Student: The target is a FeoA domain-containing protein from Proteinivoraceae: MFLSDCKRGDKVEIVDITDNWGRTVVIPFGIVKGSKVICQAVIPNGPVVIKKGQGTIALGYPLASKILVKRRWG

The starting binder is an antibody Fv: VH: EVQLVESGGGLVKPGGSLKLSCAASGFTFDSYRMSWVRQTPEKRLEWVAMIRPSGGEAYYPDSVKGRFTISRDNAKNTLYLQMSSLRSEDTAMYYCARNGDYGTFDYWGQGTLVTVSA VL: DIQMTQSPASQSASLGESVTITCLASQTVRKYVAWYQQKPGKSPQLLIYAADELEDGVPSRFSGSGSGTKFSFKISSLQAEDFVSYYCQQVFKTPYTFGGGTKLEIK

Predicted structure:
Amino acid sequence: MFLSDCKRGDKVEIVDITDNWGRTVVIPFGIVKGSKVICQAVIPNGPVVIKKGQGTIALGYPLASKILVKRRWG
Amino acid sequence: EVQLVESGGGLVKPGGSLKLSCAASGFTFDSYRMSWVRQTPEKRLEWVAMIRPSGGEAYYPDSVKGRFTISRDNAKNTLYLQMSSLRSEDTAMYYCARNGDYGTFDYWGQGTLVTVSA
Amino acid sequence: DIQMTQSPASQSASLGESVTITCLASQTVRKYVAWYQQKPGKSPQLLIYAADELEDGVPSRFSGSGSGTKFSFKISSLQAEDFVSYYCQQVFKTPYTFGGGTKLEIK
Repeated sequence: MFLSDCKRGDKVEIVDITDNWGRTVVIPFGIVKGSKVICQAVIPNGPVVIKKGQGTIALGYPLASKILVKRRWG
Repeated sequence: EVQLVESGGGLVKPGGSLKLSCAASGFTFDSYRMSWVRQTPEKRLEWVAMIRPSGGEAYYPDSVKGRFTISRDNAKNTLYLQMSSLRSEDTAMYYCARNGDYGTFDYWGQGTLVTVSA
Repeated sequence: DIQMTQSPASQSASLGESVTITCLASQTVRKYVAWYQQKPGKSPQLLIYAADELEDGVPSRFSGSGSGTKFSFKISSLQAEDFVSYYCQQVFKTPYTFGGGTKLEIK
């Protein structure tokens, strides 16, 4: 599933960032393959707000729609 | 257990319409992309529609675009395929499939047969 | 559209042998390839995802490999129930396309 598909409260792990420019944009925030994040807010066709550690990051829909994630259960 | 049960298949004439349903159970339906996949009499598999968990965006190959509409009712855990302007080449077994986290089809229903014949 | 060319279309083998099925993508699909088994009269069942990851509950005699454009699926130590049909699929880019299938037949 893509990050743009998640719901508030979803716990996910980054599997792939399918866009080269998107990968470059998110590296400074520590968002890479294997990163574990929580979806805090999802605006329909809009930004996805994720929590990584103590930090929160808002990712626009074009970028969030190109980040492949897997759900972490439990 | 994950279950997907298709219904609504049958015999229709060319130019006709048919609506398929897929009842989902055993998982959080509104958390997954869902797809329809068909298998022709020659045993070829063809993906024909996919819908986002929210129901907000759908995807189609050119072969069915404009004729088929995928939709979902998350309150009823049901996936739909509205087929219009049916052609003989649309004759197939139609499967409901769940898109797993890697985009692969990890669960399939038993299928429902659609026959388009004069 | 990305074409998936699966070979062979049919394969004969004996119990206990190993077989390899190949899929070629017309352009890179990275590792976004799945392999499915289909028994007669049944729906397809996922065996391999992400080119080489075994789906839970699938016997270890099944394996996959490859990336980019060339992908292989191998069955080691063939069992009687393995003489059925197999399909590859790319899930990198819509339309998600399948290979033409391979029917595995017992000698």

Where do they meet?

Tutor: At the target's N-terminal stretch, including D5 and K7, and at strand residues V15, D16, L68, K70 and R71. Numbering runs sequentially along each chain, not by an antibody scheme. All structures and binding effects here are computed, not measured. Each step modifies the best design so far, called the reference.

Student: Heavy-chain Y32I with R52H would impair recognition of the target. True?

Tutor: True, recognition is predicted to suffer. In the reference, heavy-chain Y32 in CDR-H1 rests against target R71, while R52 in CDR-H2 pairs with target D5 and hydrogen-bonds to the S4 backbone. The variant cannot be placed reliably, but a shorter, mostly neutral histidine seems a poor substitute beside an acid.

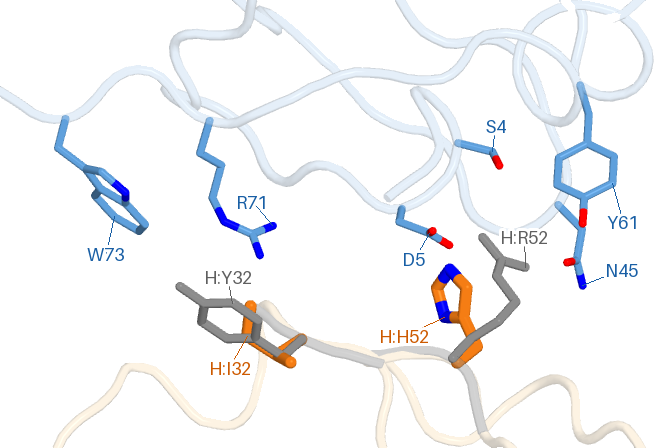
Heavy-chain R52H and Y32I, overlaid on the earlier pose near target D5 and R71, with old side chains gray, new ones orange and target residues blue. These views use one predicted model apiece and draw its polar contacts as dashes; the text goes by what most predictions agree on, which may be fewer bonds.

Student: True or false: heavy-chain Y102F with light-chain Y32F would cost some binding.

Tutor: True, predicted binding drops. Heavy-chain Y102 in CDR-H3 lies against target V15; light-chain Y32 in CDR-L1 touches target L68 and hydrogen-bonds to D16. Both lose a hydroxyl, which would remove that bond, though the variant's pose is too uncertain to assign blame.

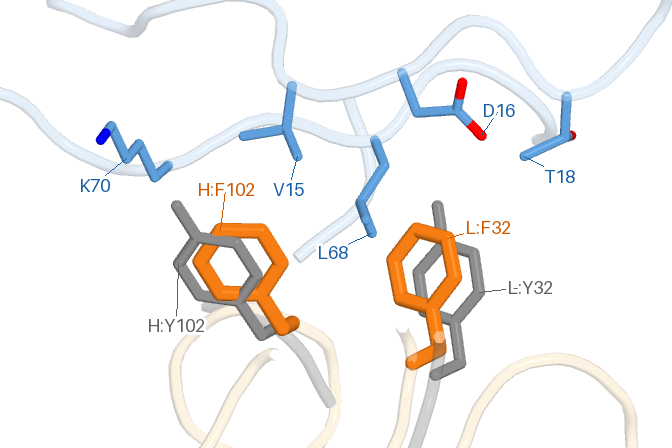
Light-chain Y32F and heavy-chain Y102F near target V15, D16 and L68.

Student: Does heavy-chain G100D with light-chain R30K disrupt association?

Tutor: No, modelled association improves, making this the reference. Light-chain K30 in CDR-L1 keeps the salt bridge to target D16 and here avoids the like charge of target R23, which might help. Heavy-chain position 100 in CDR-H3 only grazes target M1 either way, and heavy-chain R33 loses contact with target F2. Neither substitution can be credited alone.

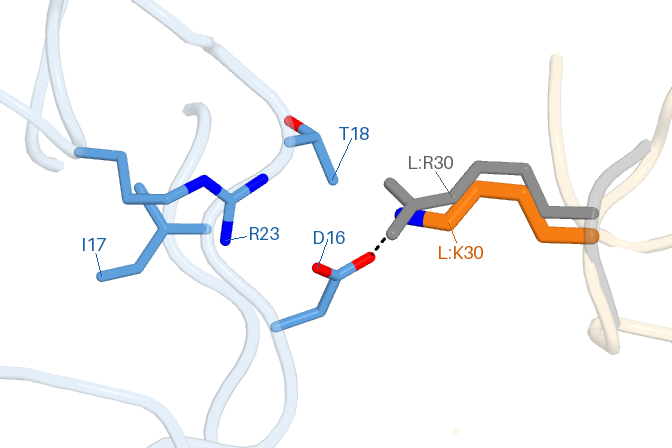
Light-chain R30K near target D16 and R23.

Student: Is the heavy-chain R33Y and Y102F variant a stronger or weaker binder?

Tutor: Weaker, by prediction. At heavy-chain position 33 in CDR-H1, tyrosine touches and hydrogen-bonds to target D5 but cannot replace arginine's salt bridge, a plausible cost. Heavy-chain F102 contacts target V15 and K70, while heavy-chain E57 loses its hydrogen bond to target Y61.

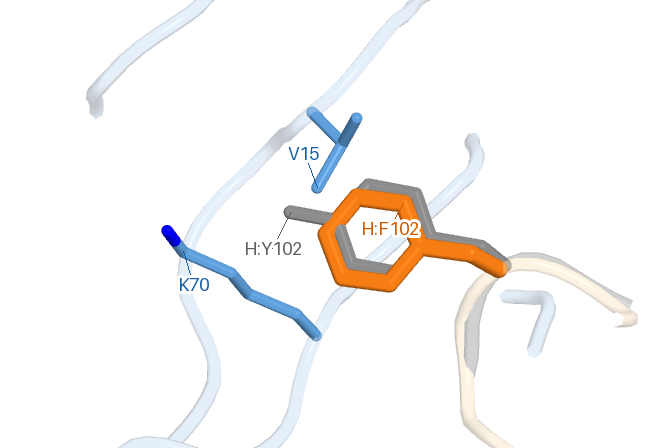
Heavy-chain Y102F beside target V15 and K70.

Student: Does heavy-chain S31L with light-chain K30N give a better binder than the reference?

Tutor: No, a far poorer one is predicted. Heavy-chain S31 in CDR-H1 makes a backbone hydrogen bond to target R71, and leucine puts greasy bulk in that polar spot. Light-chain N30 has no charge to pair with target D16. Either could hurt, but no dependable pose emerges.

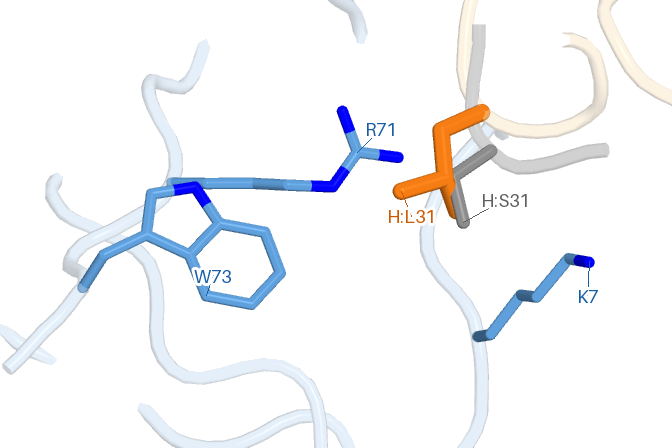
Heavy-chain S31L near target K7 and R71.

Student: Heavy-chain G103Q would impair recognition. True?

Tutor: Not true; predicted recognition improves greatly, and this becomes the reference. The CDR-H3 glycine makes no lasting contact, whereas glutamine reaches target F2. Heavy-chain R33, R52 and D101 also gain packing against target F2, Y61 and M1 respectively. Filling this space appears to settle the surrounding interface.

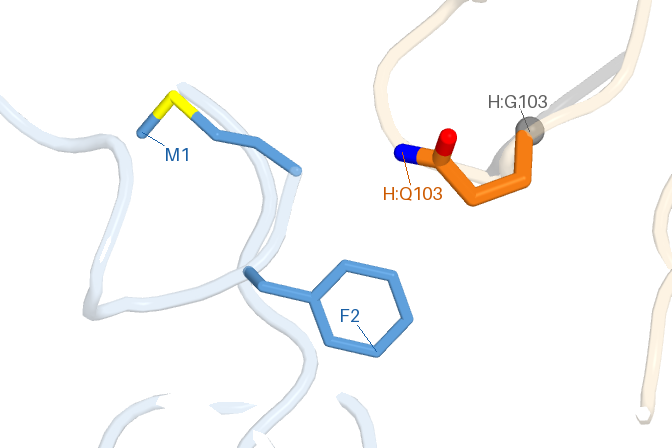
Heavy-chain G103Q beside target M1 and F2.

Student: True or false: heavy-chain D101W would cost some binding.

Tutor: True, the computed loss is large. This CDR-H3 aspartate forms a salt bridge with target R71 and hydrogen-bonds to its backbone. Tryptophan keeps the backbone bond to target M1 and lies against V15 and K70, but loses both R71 bonds, and heavy-chain Y32 lets go of R71 too. Bulk apparently cannot replace the charge pairing.

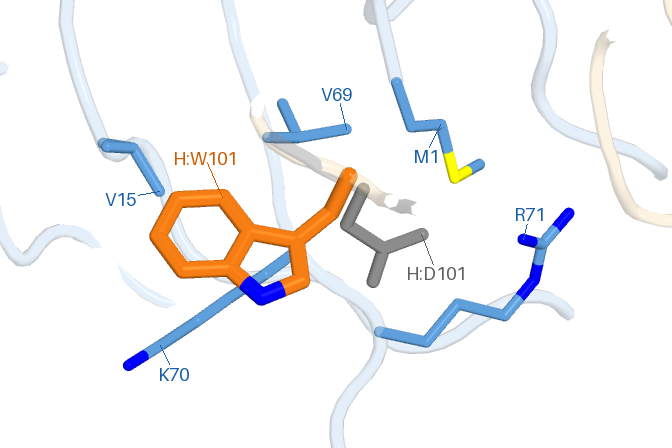
Heavy-chain D101W among target M1, V15, K70 and R71.

Student: Does heavy-chain Q103M with light-chain K30R disrupt association?

Tutor: No, predicted association is about unchanged, so the reference stays. Methionine also contacts target F2, suggesting that reach matters more than the amide, though heavy-chain R52 loses its packing on target Y61. Both light-chain K30 and R30 pair with target D16, and both now sit near R23, weakening the idea that lysine escapes repulsion.

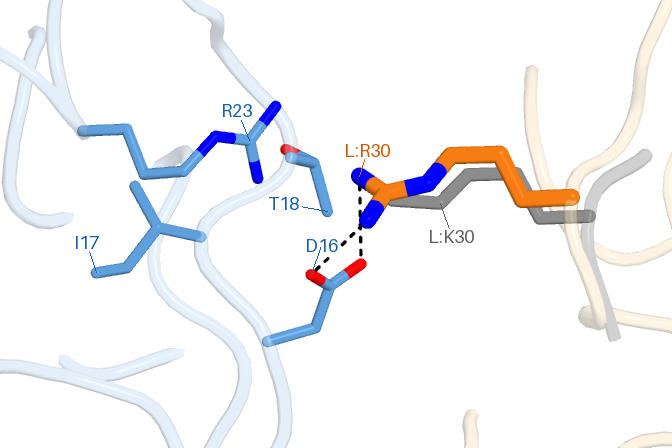
Light-chain K30R near target D16 and R23.

Student: Is heavy-chain Y32G stronger or weaker?

Tutor: Weaker in the predictions. Glycine hardly reaches target R71, and heavy-chain Y102 also loses contact with target V15. The ring probably both cushions the arginine and helps position CDR-H3.

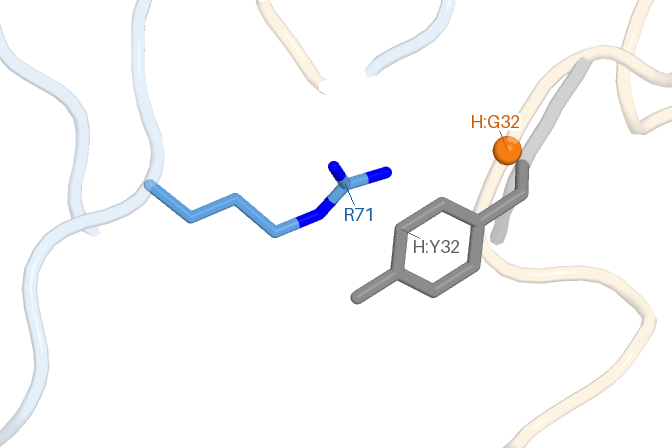
Heavy-chain Y32G beside target R71.

Student: Does heavy-chain S54R with light-chain K31E make a better binder?

Tutor: Yes, it is predicted to be better and becomes the reference. In CDR-H2, serine has no persistent contact, while arginine hydrogen-bonds to the backbone of target D5 and C6, as suits a long side chain with several donors. Light-chain position 31 in CDR-L1 has no stable contact before or after. The arginine is the likelier contributor, but is not tested alone.

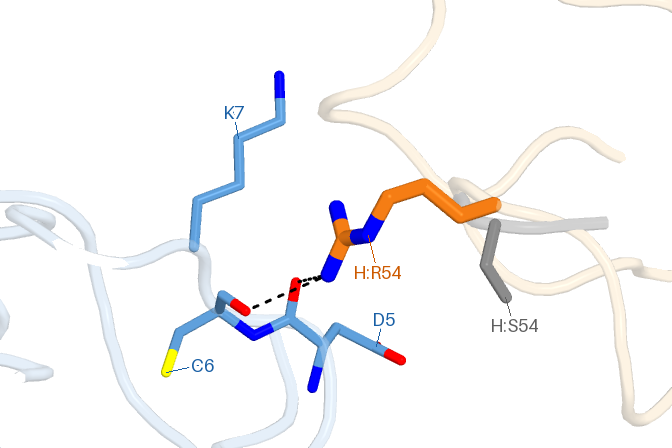
Heavy-chain S54R beside target D5, C6 and K7.

Student: Heavy-chain S31T with Y102H would impair recognition. True?

Tutor: True, modelled recognition declines. Threonine trades serine's hydrogen bond to target K7 for packing, keeps the backbone bond to R71 and adds another bond there. Histidine leaves target V15 and merely brushes M1. Losing that hydrophobic contact may explain part of the decline.

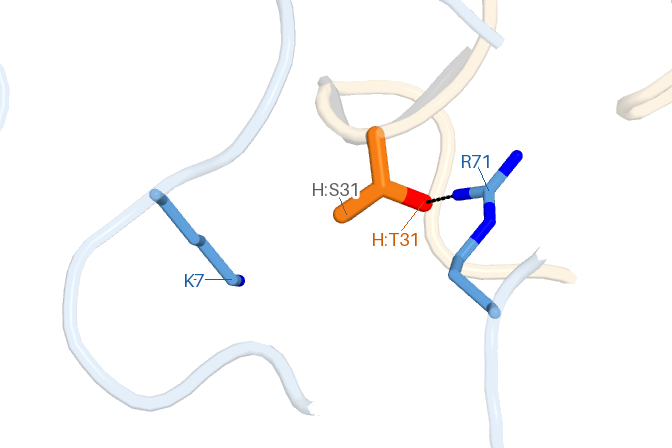
Heavy-chain S31T between target K7 and R71.

Student: True or false: heavy-chain R33G with Y102F would cost some binding.

Tutor: True, and heavily, by prediction. Glycine gives up both the target D5 salt bridge and the F2 contact, while phenylalanine touches target V15 and K70. Heavy-chain R52 also loses a hydrogen bond to target N45. New contacts, including light-chain E31 pairing with target K33, do not compensate. The drop exceeds that with heavy-chain R33Y and the same phenylalanine, which points to position 33, although the references differ.

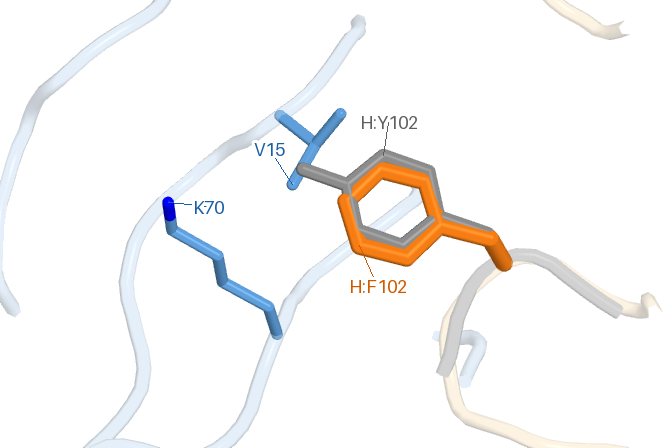
Heavy-chain Y102F next to target V15 and K70.

Student: Does heavy-chain R54K with Y102T disrupt association?

Tutor: Yes, predicted association falls sharply. Lysine lies against target K7 instead of bonding to the D5 and C6 backbone, so positive charge alone seems insufficient. Threonine loses target V15 and scarcely reaches M1. The two effects cannot be separated.

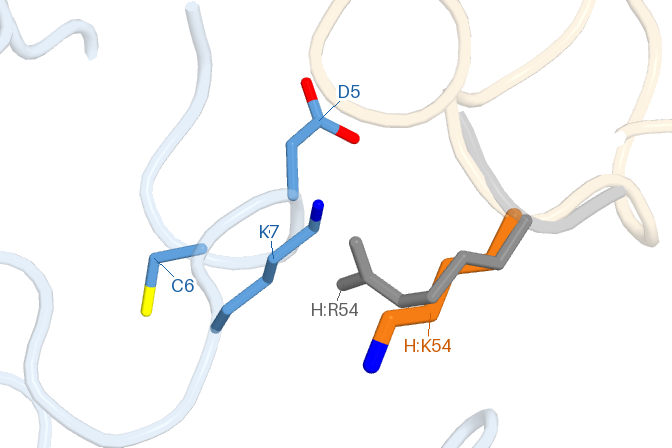
Heavy-chain R54K near target D5, C6 and K7.

Student: Is heavy-chain E57N with light-chain E31K stronger or weaker?

Tutor: Neither; it is computed to be about on par, and the reference stands. In CDR-H2, asparagine gives up glutamate's hydrogen bond to target Y61 and only skims N45 and Y61. Light-chain position 31 has no lasting contact with either charge. Both positions look tolerant, unless their effects cancel.

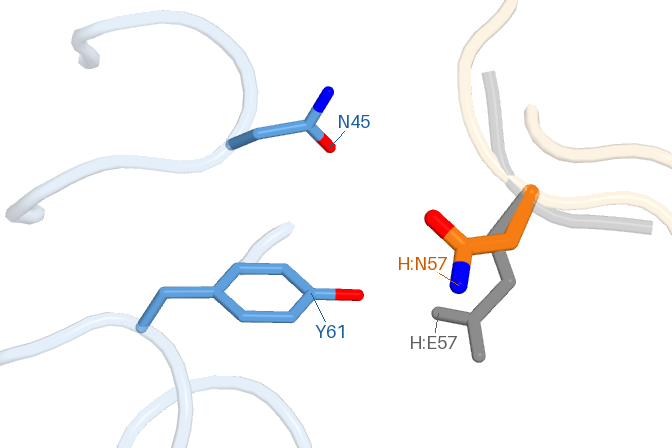
Heavy-chain E57N near target N45 and Y61.

Student: Does heavy-chain P53Q with D101G give a better binder?

Tutor: No, a far poorer one is expected. Heavy-chain P53 in CDR-H2 rests on target D5, and glycine at 101 removes the acid facing target R71. Both substitutions could also loosen their loops, but without a trustworthy pose this remains inference.

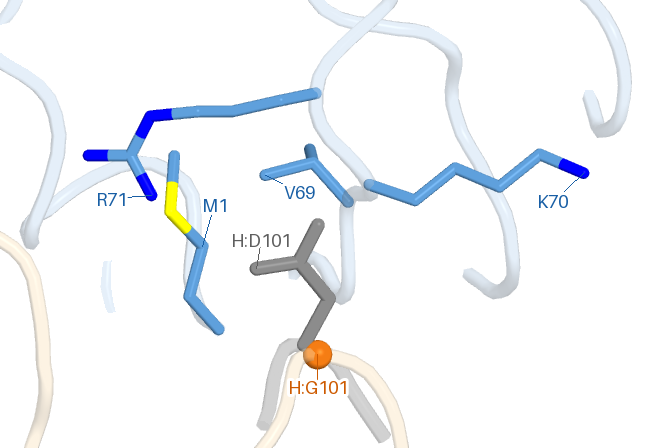
Heavy-chain D101G near target M1, K70 and R71.

Student: Which design is best overall?

Tutor: The one carrying heavy-chain S54R, G100D and G103Q with light-chain R30K and K31E. It is predicted to bind far better than the start, with a confidently modelled interface.

Its sequence is: VH: EVQLVESGGGLVKPGGSLKLSCAASGFTFDSYRMSWVRQTPEKRLEWVAMIRPRGGEAYYPDSVKGRFTISRDNAKNTLYLQMSSLRSEDTAMYYCARNDDYQTFDYWGQGTLVTVSA VL: DIQMTQSPASQSASLGESVTITCLASQTVKEYVAWYQQKPGKSPQLLIYAADELEDGVPSRFSGSGSGTKFSFKISSLQAEDFVSYYCQQVFKTPYTFGGGTKLEIK

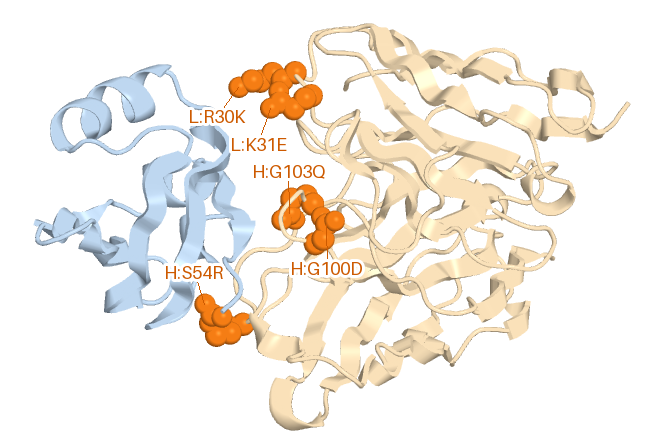
The final complex, with the target pale blue, the binder pale orange and side chains that differ from the start as orange spheres.

Student: What does this target want from a binder?

Tutor: The predictions favor complementary charges backed by packing. The clearest single-substitution evidence supports three heavy-chain positions: aspartate at 101 and tyrosine at 32 against target R71, and a side chain at 103 that reaches target F2, with glutamine or perhaps methionine.

Paired substitutions suggest keeping heavy-chain arginines at 33, 52 and 54 around target D5, serine at 31 near target K7, and tyrosine at 102 on target V15. For target D16, they favor lysine or arginine at light-chain 30 and tyrosine at light-chain 32. Heavy-chain 57 and light-chain 31 appear more forgiving. Avoid trading salt bridges for bulk, or shrinking the side chains that cover target F2, V15 and R71.